The target was an HTH merR-type domain-containing protein from Actinomycetota.

Target sequence: MNPIDVPTEWNDSALLTFEEFCALIHIPQRTVRDWRRRGVGPRFWRFNGTGRLYTTVAEVRRFTNPVNASR

Starting minibinder sequence: SEELLKEIYNFQAEAFKLFVYNKKEEGMSLKEVLAKAEEFLEAFKETLARKGIKVSEEKLREMLKEVIRRMEEEGFFEELFPDEEEGQ

Predicted complex (target, then binder):
């Protein structure tokens, strides 16, 4: 299985919406919603101003790269 | 437009709070986090670019200064970094 690599030039602190994350990893939104119910996947934060869920590029890297020296 | 700039300002405020939270989790002091303001601006510009929004770095920096000032007024930093305030 080839994991999805996040482009190395993307900034760790940049944000992705829930929808952008799903598109990046090619997983349907309904499946990722199920992941969230089970506590699986990158962490998401709800922004009060928009009501949208966001994650960071760093969170996605941690989720998609099981062998890492995360710090 | 002014309405778009207001929306960007509010989004930046929430994004910067998350940035500070995450850097705190990495073990950074408040001083170290604030020294990373340019890193945040680059990341925020990238976030906006992904949405098709272009704002000058100078404008984003101006907004961030106001964001930080308001966070200070709200006690956000004092609550998150109490050790840096306990010397008083």
């Amino acid at each position: 299985m080839n994991p999805i690599d996040v482009p190395t030039e993307w900034n760790d602190s940049a944000l992705l919406t829930f929808e952008e994350f799903c598109a990046l990893i090619h997983i349907p939104q309904r499946t990722v919603r199920d992941w969230r119910r089970r506590g699986v996947g990158p962490r998401f934060w709800r922004f009060n101003g928009t009501g949208r869920l966001y994650t960071t590029v760093a969170e996605v890297r941690r989720f998609t790269n099981p062998v890492n020296a995360s710090r | 437009s002014e309405e778009l700039l207001k929306e960007i300002y509010n989004f930046q405020a929430e994004a910067f709070k998350l940035f500070v939270y995450n850097k705190k989790e990495e073990g950074m002091s408040l001083k170290e986090v604030l020294a990373k303001a340019e890193e945040f601006l680059e990341a925020f510009k990238e976030t906006l670019a992904r949405k098709g929004i272009k704002v000058s770095e100078e404008k984003l920096r101006e907004m961030l200064k106001e964001v930080i000032r308001r966070m200070e007024e709200e006690g956000f930093f004092e609550e998150l970094f109490p050790d840096e305030e306990e010397g008083q």

All structures and binding outcomes here are computed predictions, with no measured affinities behind them.

## Step 1

The starting binder, serving as the template, received E to D at position 14, L to F at position 18 and E to T at position 25. The result was a large predicted loss.

On the binder's first helix, E14 had hydrogen-bonded to the backbone of target N48 and G49, L18 had rested against target W45 and F47, and E25 had formed a salt bridge with target R43. The variant could not be placed reliably. Shorter reach, added bulk or lost charge could each have contributed.

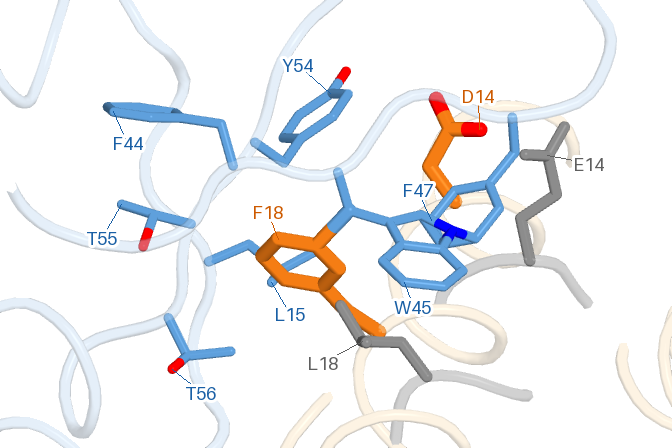
L to F at position 18 and E to D at position 14 near target L15, W45, F47 and Y54, with old side chains gray, new ones orange and target residues blue. In every panel, a dashed line is a polar contact in that particular model; the text goes by what most predictions agree on, which may be fewer bonds.

## Step 2

With L to N at position 18 and A to T at position 43, the modelled interaction became much weaker.

No dependable binding mode emerged. Asparagine offered a polar amide where leucine had met the aromatic rings of target W45 and F47. On the binder's second helix, A43 had fitted against target N11, S13 and A14, where a branched threonine may have lacked room.

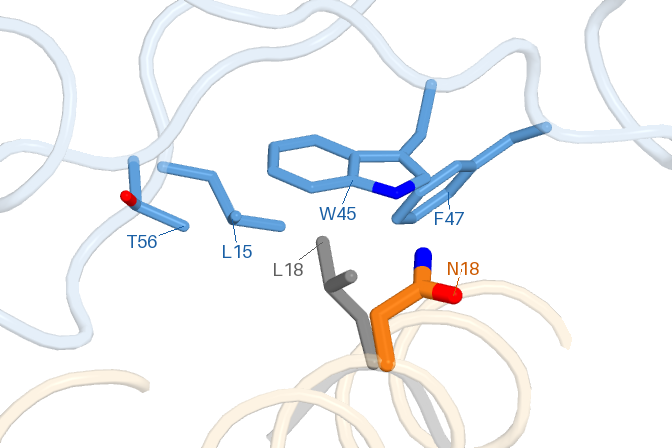
L to N at position 18, overlaid on the template's pose beside target L15, W45, F47 and T56.

## Step 3

A variant combining K to R at position 23, E to Q at position 25 and E to D at position 46 underperformed badly in silico.

Although the mutations were conservative, the binder's placement became uncertain. Binder K23 had only grazed target S13, but glutamine removed the charge facing target R43. Aspartate may also have been too short to keep the hydrogen bond from binder E46 to the target's N11 backbone.

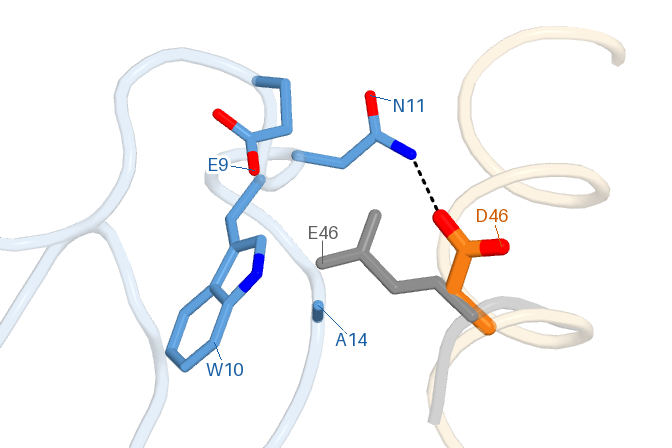
E to D at position 46, with target E9, W10, N11 and A14.

## Step 4

The mutations were E to D at position 14, E to P at position 26 and T to I at position 47. The modelled interface deteriorated sharply.

Binder T47 had hydrogen-bonded to the backbone of target L15, which an isoleucine side chain cannot do. Binder E26 had no lasting contact, but proline could have distorted its helix, while aspartate shortened the reach toward target N48 and G49. No clear pose remained.

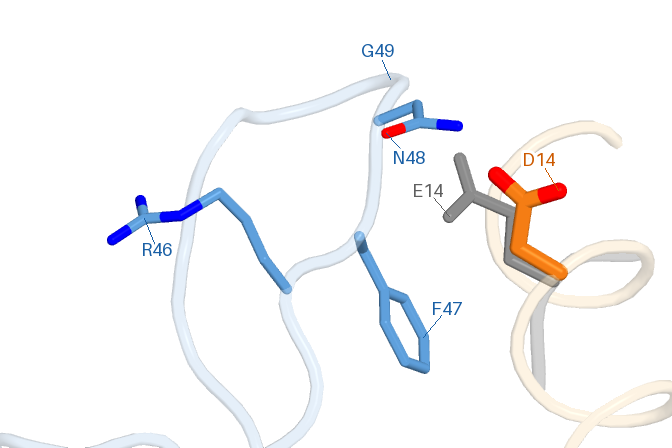
E to D at position 14, overlaid on the template's pose beside target R46, F47, N48 and G49.

## Step 5

Together, E to K at position 14, E to D at position 25 and R to I at position 50 were predicted to weaken binding greatly.

The complex was poorly defined. Lysine could not accept backbone hydrogen bonds from target N48 and G49, and aspartate had less reach toward target R43. Isoleucine, though hydrophobic, may have fallen short of target L16, which the long binder R50 had touched.

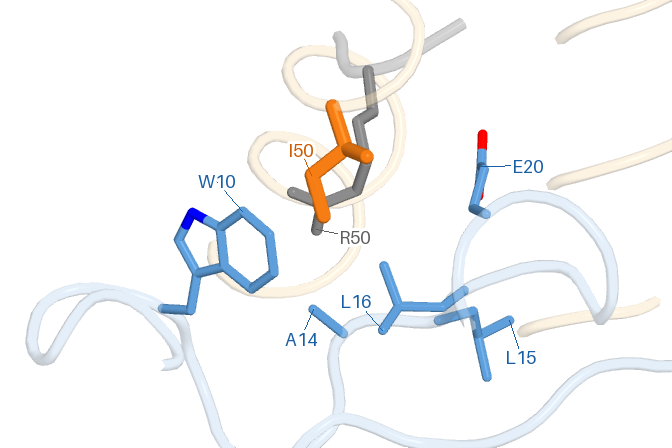
R to I at position 50, with target W10, L15, L16 and E20.

## Step 6

This step introduced E to Q at position 46, K to Q at position 51 and K to I at position 59. It gave a predicted gain, and the variant became the template.

Binder Q46 stayed against target W10 and N11 and kept the N11 backbone hydrogen bond. It gave up contact with target A14 but added a bond to the backbone of target E9, plausibly because an amide can donate to a carbonyl whereas a carboxylate cannot. Binder R50 also gained a hydrogen bond to the target's L15 backbone.

Binder Q51 remained peripheral and I59 made no persistent contact. The contacts thus pointed toward position 46, although its contribution was not isolated.

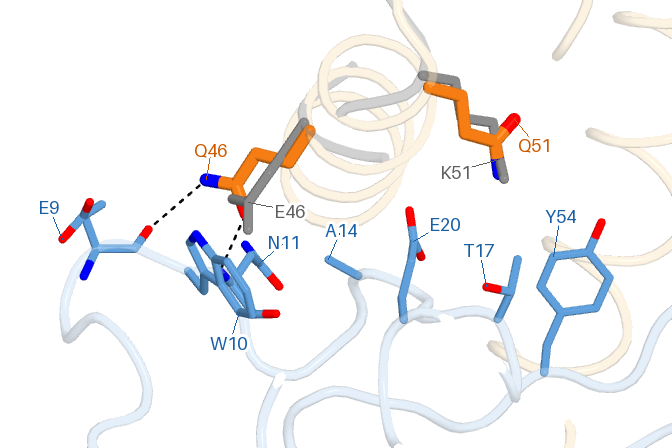
E to Q at position 46 and K to Q at position 51, with target E9, W10, N11, T17, E20 and Y54.

## Step 7

A large predicted loss followed L to V at position 18, E to Y at position 39 and T to M at position 47.

The variant found no reliable seat. Valine may have been too short to cover target W45 and F47, and methionine lacked threonine's hydroxyl for the target's L15 backbone. Binder E39 had only brushed target N11 and S13, leaving tyrosine's role unclear.

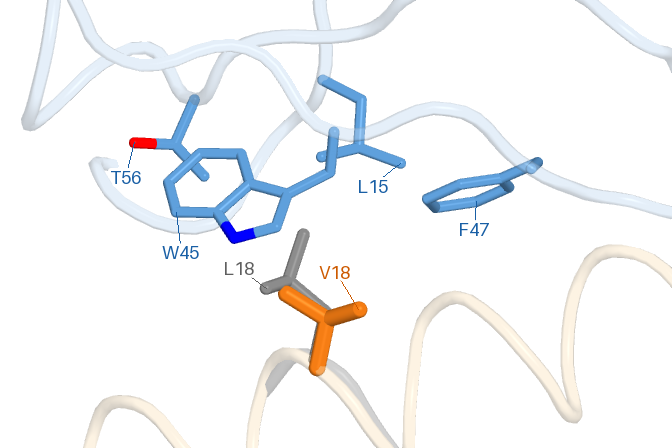
L to V at position 18, overlaid on the template's pose beside target W45 and F47.

## Step 8

The template received L to Q at position 18, E to S at position 39 and Q to K at position 46. The modelled interaction grew far weaker.

Binding geometry was unresolved. Glutamine was presumably a poor partner for the nonpolar faces of target W45 and F47. Lysine, which can donate hydrogen bonds but not accept them, may not have reproduced the fit of binder Q46 along the backbone of target E9 and N11.

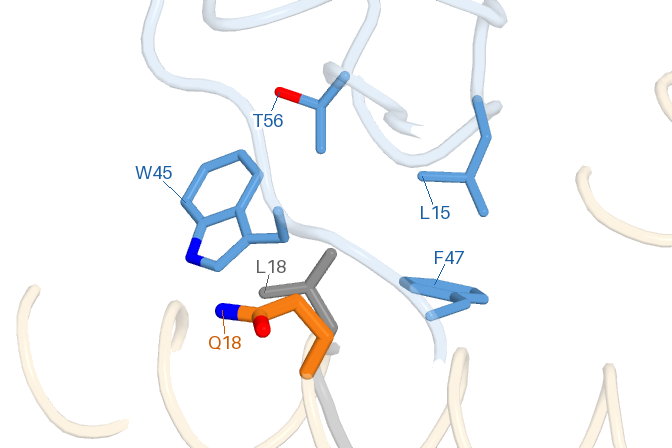
L to Q at position 18, overlaid on the template's pose beside target W45 and F47.

## Step 9

With L to F at position 18, E to G at position 39 and A to L at position 43, the design heavily underperformed the template in silico.

No trustworthy pose was obtained. Phenylalanine and leucine added bulk where binder L18 had already met target W45 and F47, and binder A43 the loop around target S13. Crowding was plausible, as was loosening of the second helix by glycine.

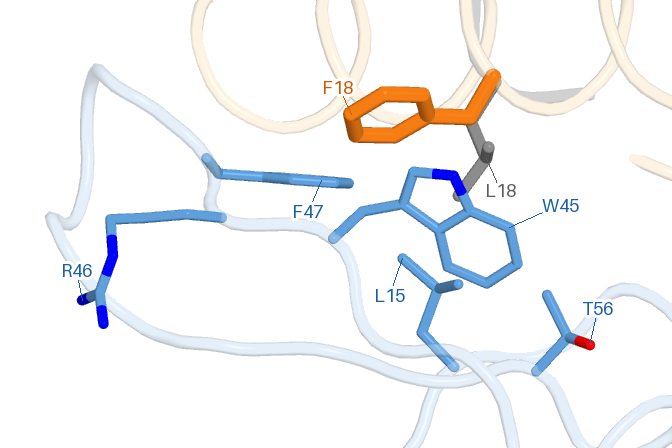
L to F at position 18, overlaid on the template's pose beside target W45, R46 and F47.

## Step 10

The combination of E to Q at position 14, F to W at position 19 and E to K at position 39 was predicted to weaken binding substantially.

Binder Q14 still lay against target F47 but lost the backbone hydrogen bonds to target N48 and G49. Binder W19 hydrogen-bonded to target S13, which F19 had simply leaned on, and K39 skimmed target N11. The missing bonds suggested that the target's N48–G49 loop preferred a carboxylate, though the other mutations could have shared the cost.

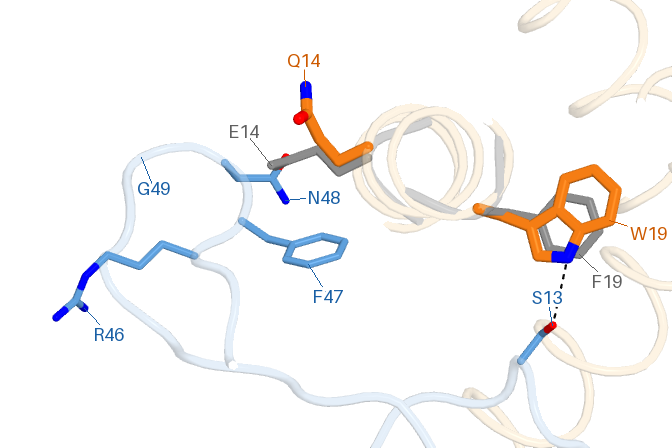
E to Q at position 14 and F to W at position 19, with target S13, F47, N48 and G49.

## Step 11

After F to L at position 11, E to Q at position 14 and A to V at position 15, the modelled interface deteriorated severely.

Binder F11 had spanned target L15, F47 and Y54, a hydrophobic patch that leucine would probably fill less completely. Valine added bulk where binder A15 had met target F47, and position 14 again lost its carboxylate. The new contacts could not be assigned with confidence.

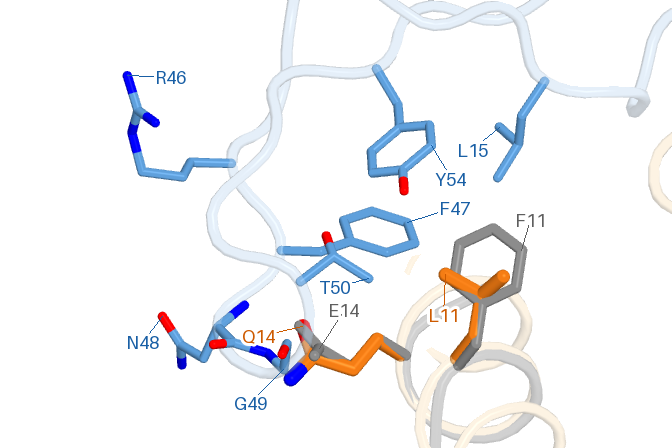
F to L at position 11 and E to Q at position 14, overlaid on the template's pose beside target L15, F47, N48 and Y54.

## Step 12

A variant with N to M at position 22 and E to D at position 39 outperformed the template in silico and replaced it.

Binder N22 had made only glancing contact with target R43, W45 and T56, whereas M22 settled against W45, its flexible, nonpolar chain suiting the indole ring. Binder D39 formed a hydrogen bond to target N11, which the longer glutamate had scarcely reached for. Either mutation, or both, could have supplied the gain by firming up the edge of the interface.

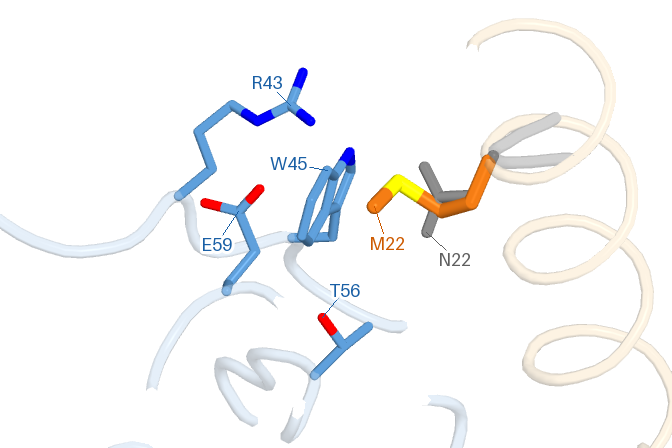
N to M at position 22, with target R43, W45, T56 and E59.

## Step 13

The mutations F to M at position 19, K to Q at position 23 and Q to F at position 46 produced a steep predicted loss.

The binder's orientation became uncertain. Phenylalanine had no polar group to replace the hydrogen bonds of binder Q46 with the backbone of target E9 and N11. The other mutations altered the surface facing target S13 and may also have mattered.

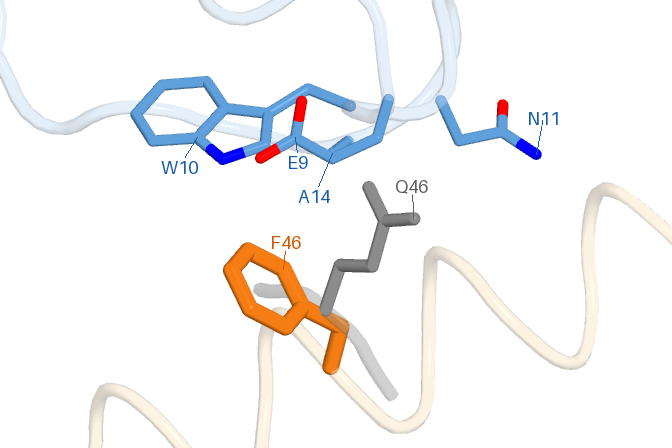
Q to F at position 46, with target E9, W10, N11 and A14.

## Step 14

Pairing A to I at position 43 with R to I at position 50 made the modelled interaction much weaker.

In the template, binder R50 lay along target W10, L16 and E20 and hydrogen-bonded to the L15 backbone. Isoleucine had neither that length nor that polar tip, and at position 43 it may have crowded target N11, S13 and A14. No well-defined complex resulted.

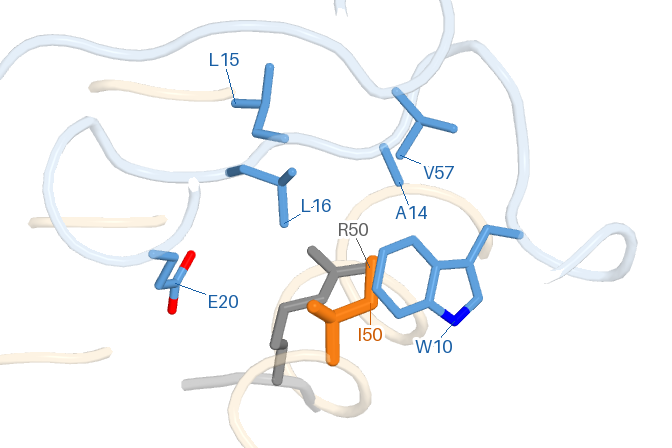
R to I at position 50, with target W10, L15, L16 and E20.

## Step 15

With Y to M at position 21 and E to V at position 86, predicted binding was essentially unchanged, and the template was retained.

Binder Y21 had lightly touched target R43 and W45, while M21 made no consistent contact. Position 86, in a binder loop, had none before or after. Neither side chain appeared to contribute much.

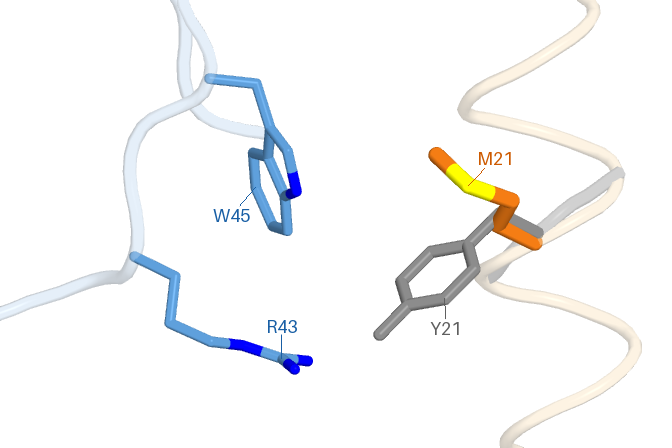
Y to M at position 21, with target R43 and W45.

## Step 16

This step made L to D at position 18, D to S at position 39 and E to S at position 42. The modelled interface deteriorated drastically.

Burying aspartate's charge against target W45 and F47 would probably be costly, and serine may have missed the hydrogen bond from binder D39 to target N11. Binder E42 had been only a marginal neighbor of N11. The variant's placement was unreliable.

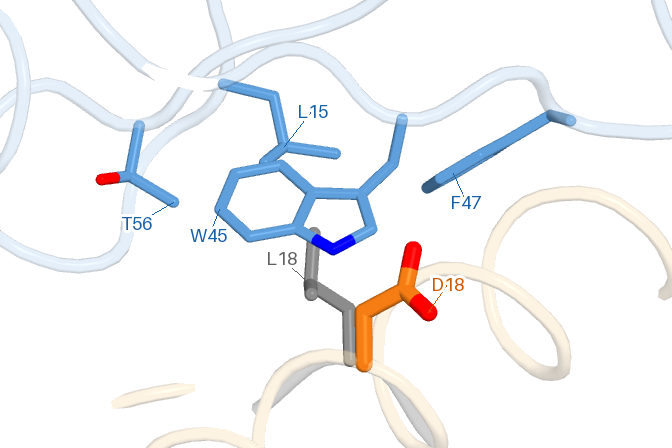
L to D at position 18, overlaid on the template's pose beside target W45 and F47.

## Step 17

Introducing E to L at position 14 and M to D at position 22 brought a large predicted loss.

Leucine's side chain could not hydrogen-bond to the backbone of target N48 and G49, while aspartate put a charge where methionine had covered target W45. Either mismatch might explain why no convincing pose survived.

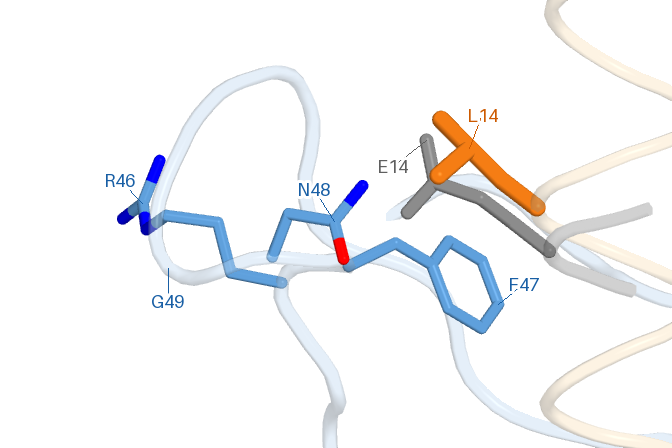
E to L at position 14, with target R46, F47, N48 and G49.

## Step 18

A variant carrying K to I at position 17 and D to N at position 39 roughly matched the template in silico and was not carried forward.

Binder position 17 had no regular partner in either form. Binder N39 preserved the hydrogen bond to target N11, suggesting that a short polar side chain mattered more here than a negative charge.

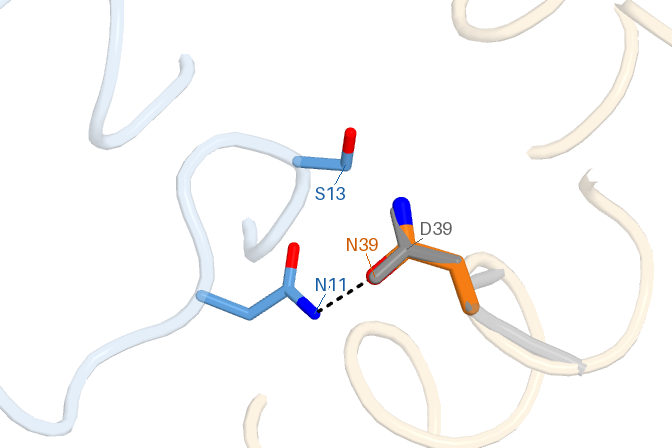
D to N at position 39, with target N11 and S13.

## Step 19

The pair E to W at position 25 and Q to I at position 51 was predicted to weaken binding greatly.

Tryptophan could not maintain the salt bridge with target R43. Isoleucine removed a polar group from the rim near target T17, E20 and Y54, although binder Q51 had made only faint contact there. The pose was uncertain, and the two effects could not be separated.

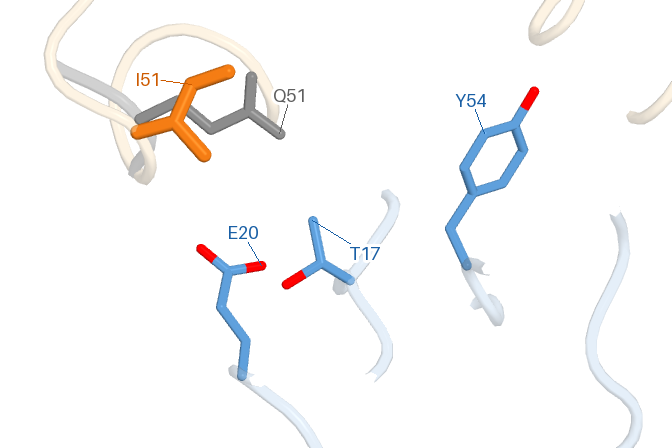
Q to I at position 51, with target T17, E20 and Y54.

## What the predictions favored

The best design was the template from step 12. It carried N to M at position 22, E to D at position 39, E to Q at position 46, K to Q at position 51 and K to I at position 59.

Final sequence: SEELLKEIYNFQAEAFKLFVYMKKEEGMSLKEVLAKAEDFLEAFKQTLARQGIKVSEEILREMLKEVIRRMEEEGFFEELFPDEEEGQ

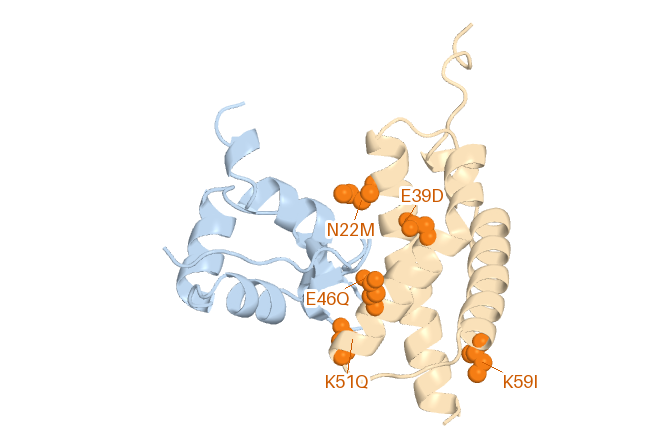
The final complex, with the target pale blue, the binder pale orange and side chains differing from the start as orange spheres.

On the binder's first helix, the predictions favored nonpolar cover for the target's strands: aromatic F11 against target L15, F47 and Y54, L18 against target W45 and F47, and M22 against target W45. Binder F19 rested on target S13. Glutamates flanked this patch, with E14 engaging the backbone of target N48 and G49, and E25 pairing with target R43.

On the second helix, they favored a small A43 against the target's loop, surrounded by hydrogen-bonding side chains. These were a short D or N at position 39 for target N11, Q46 for the backbone of target E9 and N11, and T47 and the long R50 for the backbone of target L15.

The predictions disfavored every variant that replaced binder E14, L18, E25, T47 or R50, enlarged A43, or put D, K or F at position 46. Because mutations always came in groups, these preferences remained inferences. Both predicted gains kept the hydrophobic center intact and added contacts around it.